# Reading an antibody interface on a HicB family antitoxin

The starting design was an antibody Fv against a bacterial type II toxin-antitoxin system HicB family antitoxin. Its three heavy-chain CDR loops sat against the target's helices, while light-chain CDR-L1 reached a target loop. All structures here were predicted and all outcomes computed from their interfaces, with nothing measured.

Target sequence: MERIEIELLAPTVIRMPGRRFPGVVVQGDSLSIIRSEVAEVTTLCAQGEVGEALESAQYLLAKLDEILGYYEDVLAGHGIDRPY

Starting design: VH: QVQLVESGGGVVRPGRSLRLSCAASGFTFRHRGMNWVRQAPGKGLEWVAYIHPYGVGQYYRDSVKGRFTISRDDSKNTLYLQMNSLRTEDTAVYYCARSPEESFGGGGYLYYMDVWGLGTTVTVSS VL: DIVMTQSPLSLSVTPGEPASISCRSSQSVNYGDLPNKLDWYLQKPGHSPQLLIYLASNRFSGVPDRFSGSGSGTEYTLKISRVEAEDVGVYYCMQSLEFPLTFGQGTKLEIK

Numbering runs sequentially along each chain, without an antibody numbering scheme.

## The heavy-chain loops against the helices

The first variant carried heavy-chain His31Val in CDR-H1, where histidine had rested against target Tyr59. Versus the starting design, it was predicted to bind far more weakly. No reliable pose emerged, so the reason is uncertain, but a short, branched valine may be a poor substitute for a ring beside tyrosine.

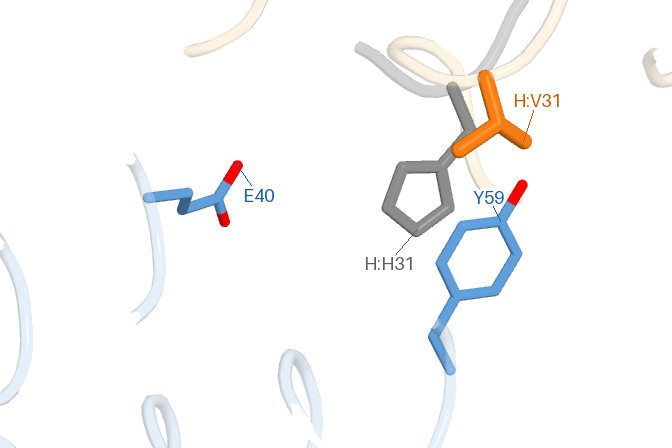
Heavy-chain His31Val near target Glu40 and Tyr59, with the old side chain gray, the new one orange and target residues blue. Throughout, dashed lines are the polar contacts of just the one model drawn; the text follows the consensus of the predictions, so the two can differ.

Heavy-chain Tyr109Leu replaced a CDR-H3 tyrosine that touched target Ile33. With this edit, the target was expected to be held more tightly, and the variant became the incumbent. Leucine contacted both Asp29 and Ile33 of the target. The smaller aliphatic group probably fitted better, although heavy-chain His52 loosened from target Ile33 and heavy-chain Ser103 lost its hydrogen bond to target Glu66.

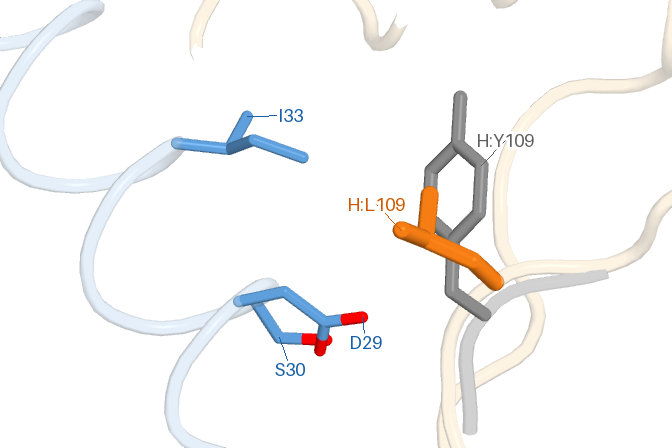
Heavy-chain Tyr109Leu beside target Asp29, Ser30 and Ile33.

Heavy-chain Pro53Ser+Phe104Val changed a CDR-H2 contact with target Ile33 and a CDR-H3 contact with target Ile67. Predicted affinity was reduced. Serine only grazed target Ile33, while valine met target Glu66, Ile67 and Tyr70. Losing either proline's rigid nonpolar ring or phenylalanine's bulk could have been responsible.

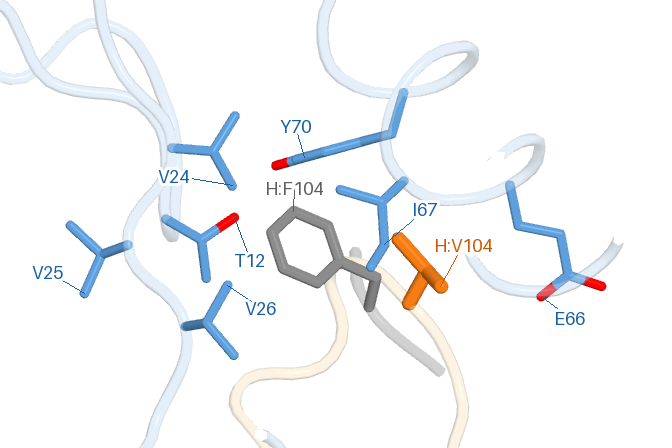
Heavy-chain Phe104Val among target Thr12, Val26, Glu66, Ile67 and Tyr70.

Heavy-chain Tyr54Asp+Ser103Gly replaced a CDR-H2 ring spanning target Ile33, Ser36 and Glu37, and a CDR-H3 serine brushing target Glu66. The variant ranked far below the incumbent as a predicted binder and could not be placed with confidence. Aspartate may have repelled target Glu37, or glycine may have loosened the loop.

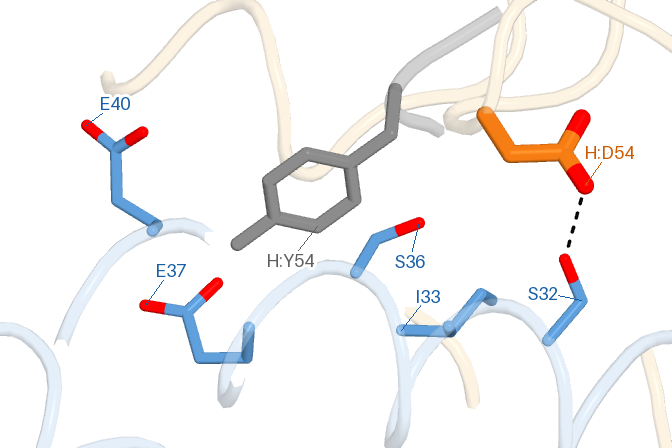
Heavy-chain Tyr54Asp facing target Ile33, Ser36, Glu37 and Glu40.

Heavy-chain Val56Gln altered another CDR-H2 residue lying against target Ile33. Following this edit, modelled binding was reduced. Glutamine kept that contact and hydrogen-bonded to target Ser32 and Ser36. Those bonds perhaps failed to repay the cost of stripping water from a flexible polar side chain and fixing it in place.

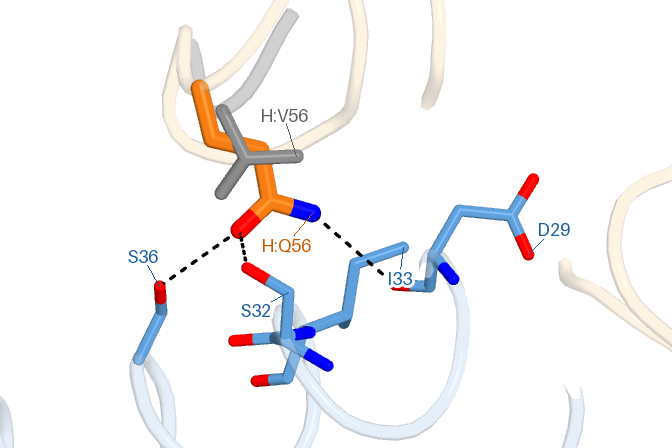
Heavy-chain Val56Gln near target Ser32, Ile33 and Ser36.

Heavy-chain Pro53Thr changed only the proline on target Ile33. All told, this variant was computed to bind far more weakly, and it gave no dependable pose. Together with the earlier serine variant, it suggested that small hydroxyl-bearing residues could not replace proline's packing or its restraint on the loop.

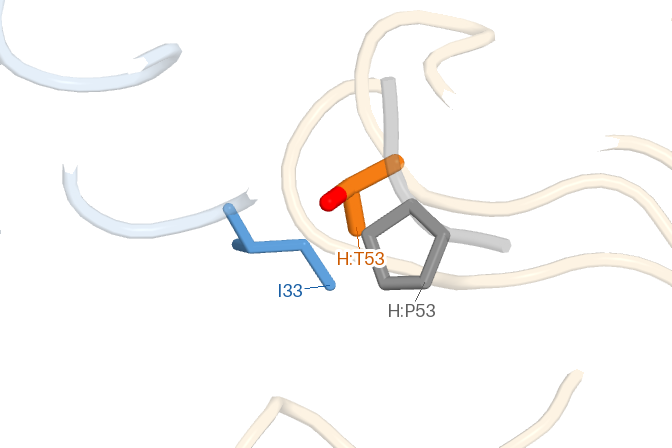
Heavy-chain Pro53Thr beside target Ile33.

Heavy-chain His52Leu replaced a CDR-H2 histidine that skimmed target Asp29 and Ile33. Variant and incumbent were predicted to bind about the same, so histidine stayed. Leucine made only marginal contact with target Ile33, and heavy-chain Val56 lost its packing there. Extra hydrophobicity apparently offered little without a close fit.

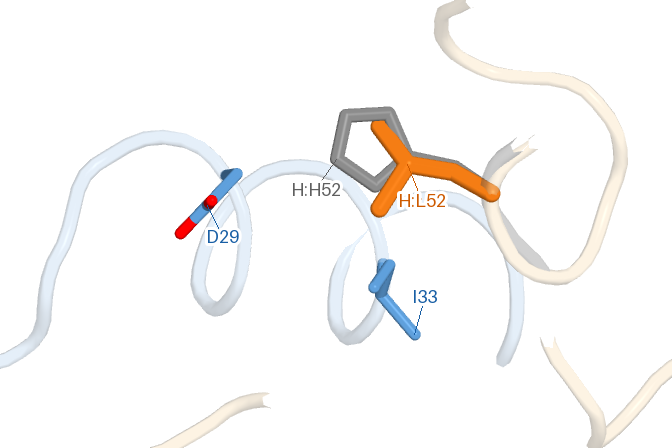
Heavy-chain His52Leu near target Asp29 and Ile33.

Heavy-chain Ser103Ile changed the serine at the fringe of target Glu66. The target was expected to be held about equally tightly, and the edit was not kept. Isoleucine remained just as peripheral, which probably explains the tolerance. A salt bridge from heavy-chain Glu102 to target Lys63 disappeared without an evident net penalty.

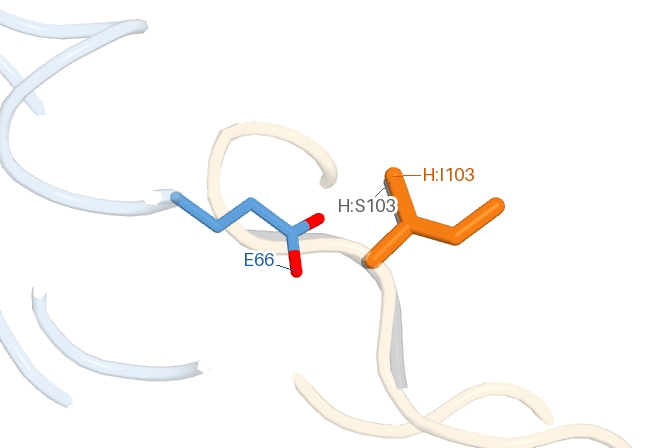
Heavy-chain Ser103Ile beside target Glu66.

## The acidic patch and other contacts

Heavy-chain Tyr54His + light-chain Asp33Phe replaced the tyrosine across target Ile33, Ser36 and Glu37, and a CDR-L1 aspartate against target Pro11. In the predictions, this binder ranked below the incumbent. Histidine kept target Ser36 and Glu37, hydrogen-bonding to the latter, but lost target Ile33. Phenylalanine settled on target Leu8, light-chain Leu34 left target Pro11, and the heavy-chain Glu102 salt bridge broke. Lost nonpolar packing on either chain could explain the result.

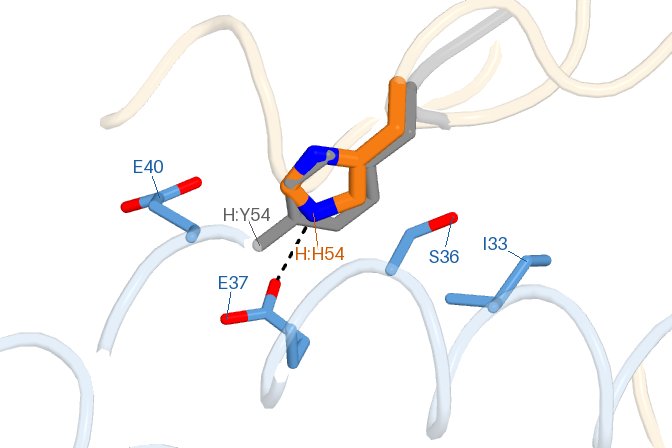
Heavy-chain Tyr54His facing target Ile33, Ser36, Glu37 and Glu40.

Heavy-chain Arg30Ser+Phe104Leu changed a CDR-H1 arginine salt-bridged to target Glu40 and the phenylalanine on target Ile67. Following these edits, computed binding was greatly reduced, with no trustworthy pose to inspect. Serine cannot form a salt bridge, which is a plausible cause, but the aromatic ring was removed at the same time.

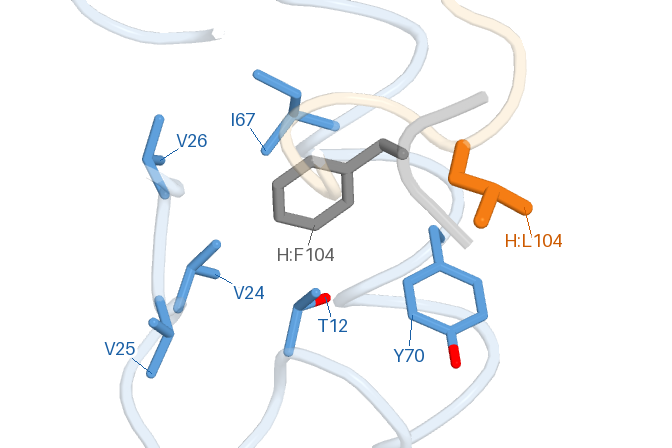
Heavy-chain Phe104Leu among target Thr12, Val26, Ile67 and Tyr70.

Heavy-chain Arg30Lys changed only that partner of target Glu40. Overall, the variant was predicted to bind much like the incumbent, and arginine stayed. Lysine preserved both the packing and the salt bridge, suggesting that either long, positive side chain could serve.

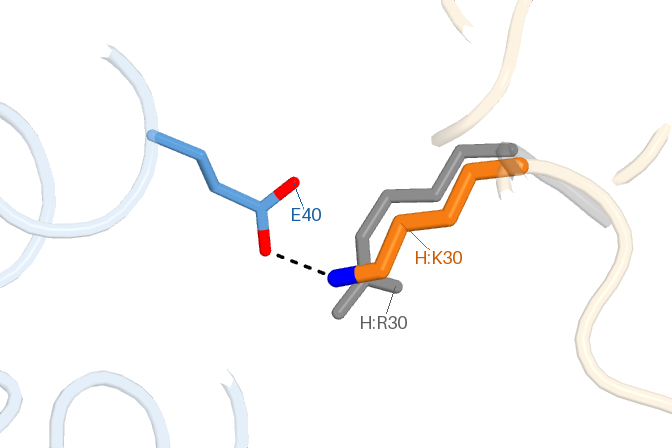
Heavy-chain Arg30Lys beside target Glu40.

## The CDR-H3 and CDR-L1 edges

Heavy-chain Gly105Arg + light-chain Gly32Leu replaced two glycines, the first scarcely reaching target Tyr70 and the second lacking a stable contact. Against the incumbent, the variant was predicted to bind tighter, and both edits were carried forward with heavy-chain Tyr109Leu. Arginine lay against target Tyr70 and formed a salt bridge with target Asp73, while leucine covered target Leu8 and Pro11. The backbone of heavy-chain Phe104 also gained a hydrogen bond to target Glu66. Filling unused space probably helped, though neither edit was tested alone.

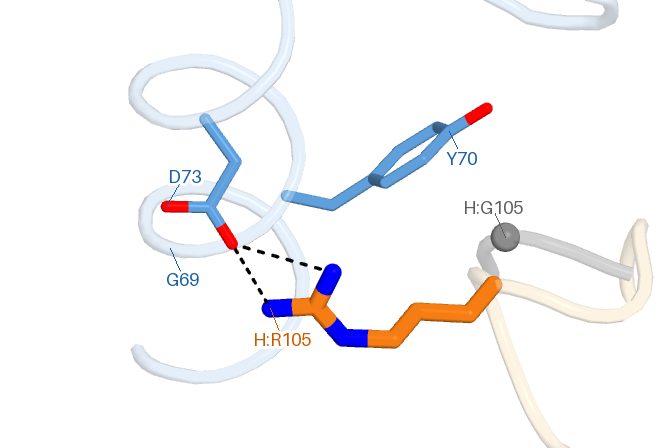
Heavy-chain Gly105Arg near target Gly69, Tyr70 and Asp73.

## Around target Tyr59

Heavy-chain Glu101Val+Gly108Leu, both in CDR-H3, changed a glutamate hydrogen-bonded to target Tyr59 and a glycine grazing target Ser30. Should these be adopted, the prediction was a weaker hold on the target. Valine touched the tyrosine without a hydrogen bond, and leucine found no lasting partner. Heavy-chain Phe104 gained target Ser30 and Ile34, but heavy-chain Glu102 lost its salt bridge and light-chain Leu32 left target Leu8. The missing hydrogen bond or a reshaped loop may have been the cost.

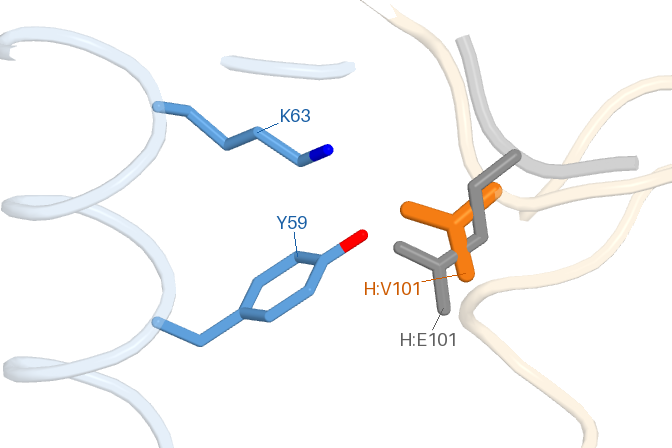
Heavy-chain Glu101Val near target Tyr59 and Lys63.

Heavy-chain His31Leu+Glu101Met replaced two partners of target Tyr59, one packing and one hydrogen-bonding. Modelled affinity was reduced. Both new side chains lay against the tyrosine, but the hydrogen bond was again absent. Nonpolar contact alone seemed a poorer match here, although the glutamate was never changed in isolation.

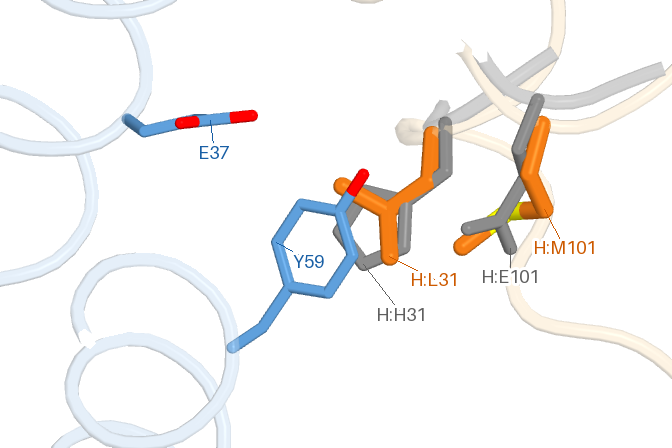
Heavy-chain His31Leu+Glu101Met near target Glu37 and Tyr59.

## Around target Pro11

Heavy-chain Gly106Tyr + light-chain Pro35Ile changed CDR-H3 and CDR-L1 residues that had no consistent target contact. The variant ranked above the incumbent as a predicted binder, and both edits were kept. Isoleucine packed against target Pro11, which tyrosine only brushed. The backbone hydrogen bond of heavy-chain Phe104 moved from target Glu66 to target Thr12, and heavy-chain Arg105 lost its salt bridge to target Asp73. Better coverage of the target loop, a resettled CDR-H3, or both may have outweighed that loss.

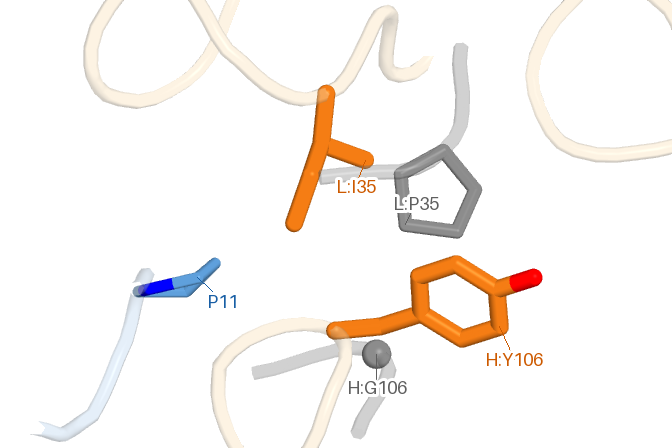
Heavy-chain Gly106Tyr + light-chain Pro35Ile around target Pro11.

## The whole interface

That last variant was the best overall, with a confidently modelled interface and far better predicted binding than the start. It carried heavy-chain Gly105Arg+Gly106Tyr+Tyr109Leu and light-chain Gly32Leu+Pro35Ile.

Final design: VH: QVQLVESGGGVVRPGRSLRLSCAASGFTFRHRGMNWVRQAPGKGLEWVAYIHPYGVGQYYRDSVKGRFTISRDDSKNTLYLQMNSLRTEDTAVYYCARSPEESFRYGGLLYYMDVWGLGTTVTVSS VL: DIVMTQSPLSLSVTPGEPASISCRSSQSVNYLDLINKLDWYLQKPGHSPQLLIYLASNRFSGVPDRFSGSGSGTEYTLKISRVEAEDVGVYYCMQSLEFPLTFGQGTKLEIK

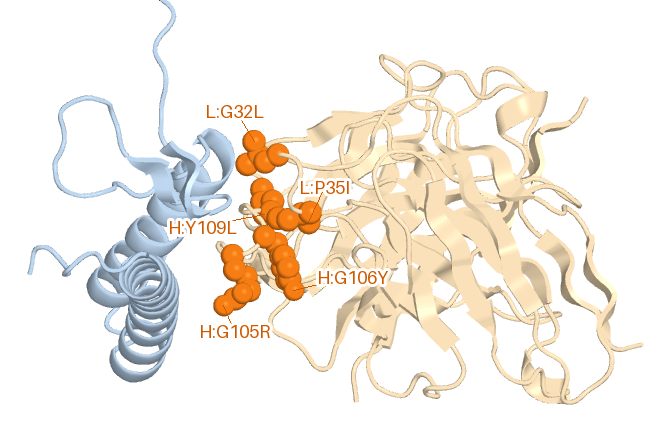
The final complex, with the target pale blue, the binder pale orange and side chains that differ from the start as orange spheres.

The predictions favored close nonpolar packing around target Ile33, supplied by heavy-chain Pro53, Tyr54, Val56 and Leu109. They also favored aliphatic side chains around target Pro11, from light-chain Leu32, Leu34 and Ile35. The aromatic heavy-chain Phe104 lay among target Thr12, Val26, Ser30 and Ile67, and heavy-chain Arg105 extended the interface to target Tyr70.

Among polar contacts, the favored arrangement put arginine or lysine at heavy-chain position 30 opposite target Glu40, and heavy-chain His31 and Glu101 beside target Tyr59. Heavy-chain Glu102 paired with target Ser30 and Lys63, though its salt bridge appeared dispensable.

On the heavy chain, the predictions argued most directly against valine at 31, threonine at 53 and glutamine at 56. Paired edits also cautioned against shrinking heavy-chain Tyr54 or Phe104, or making heavy-chain Glu101 nonpolar. Adding hydrophobicity at heavy-chain positions 52 and 103, where the new side chains hardly reached the target, brought no predicted gain.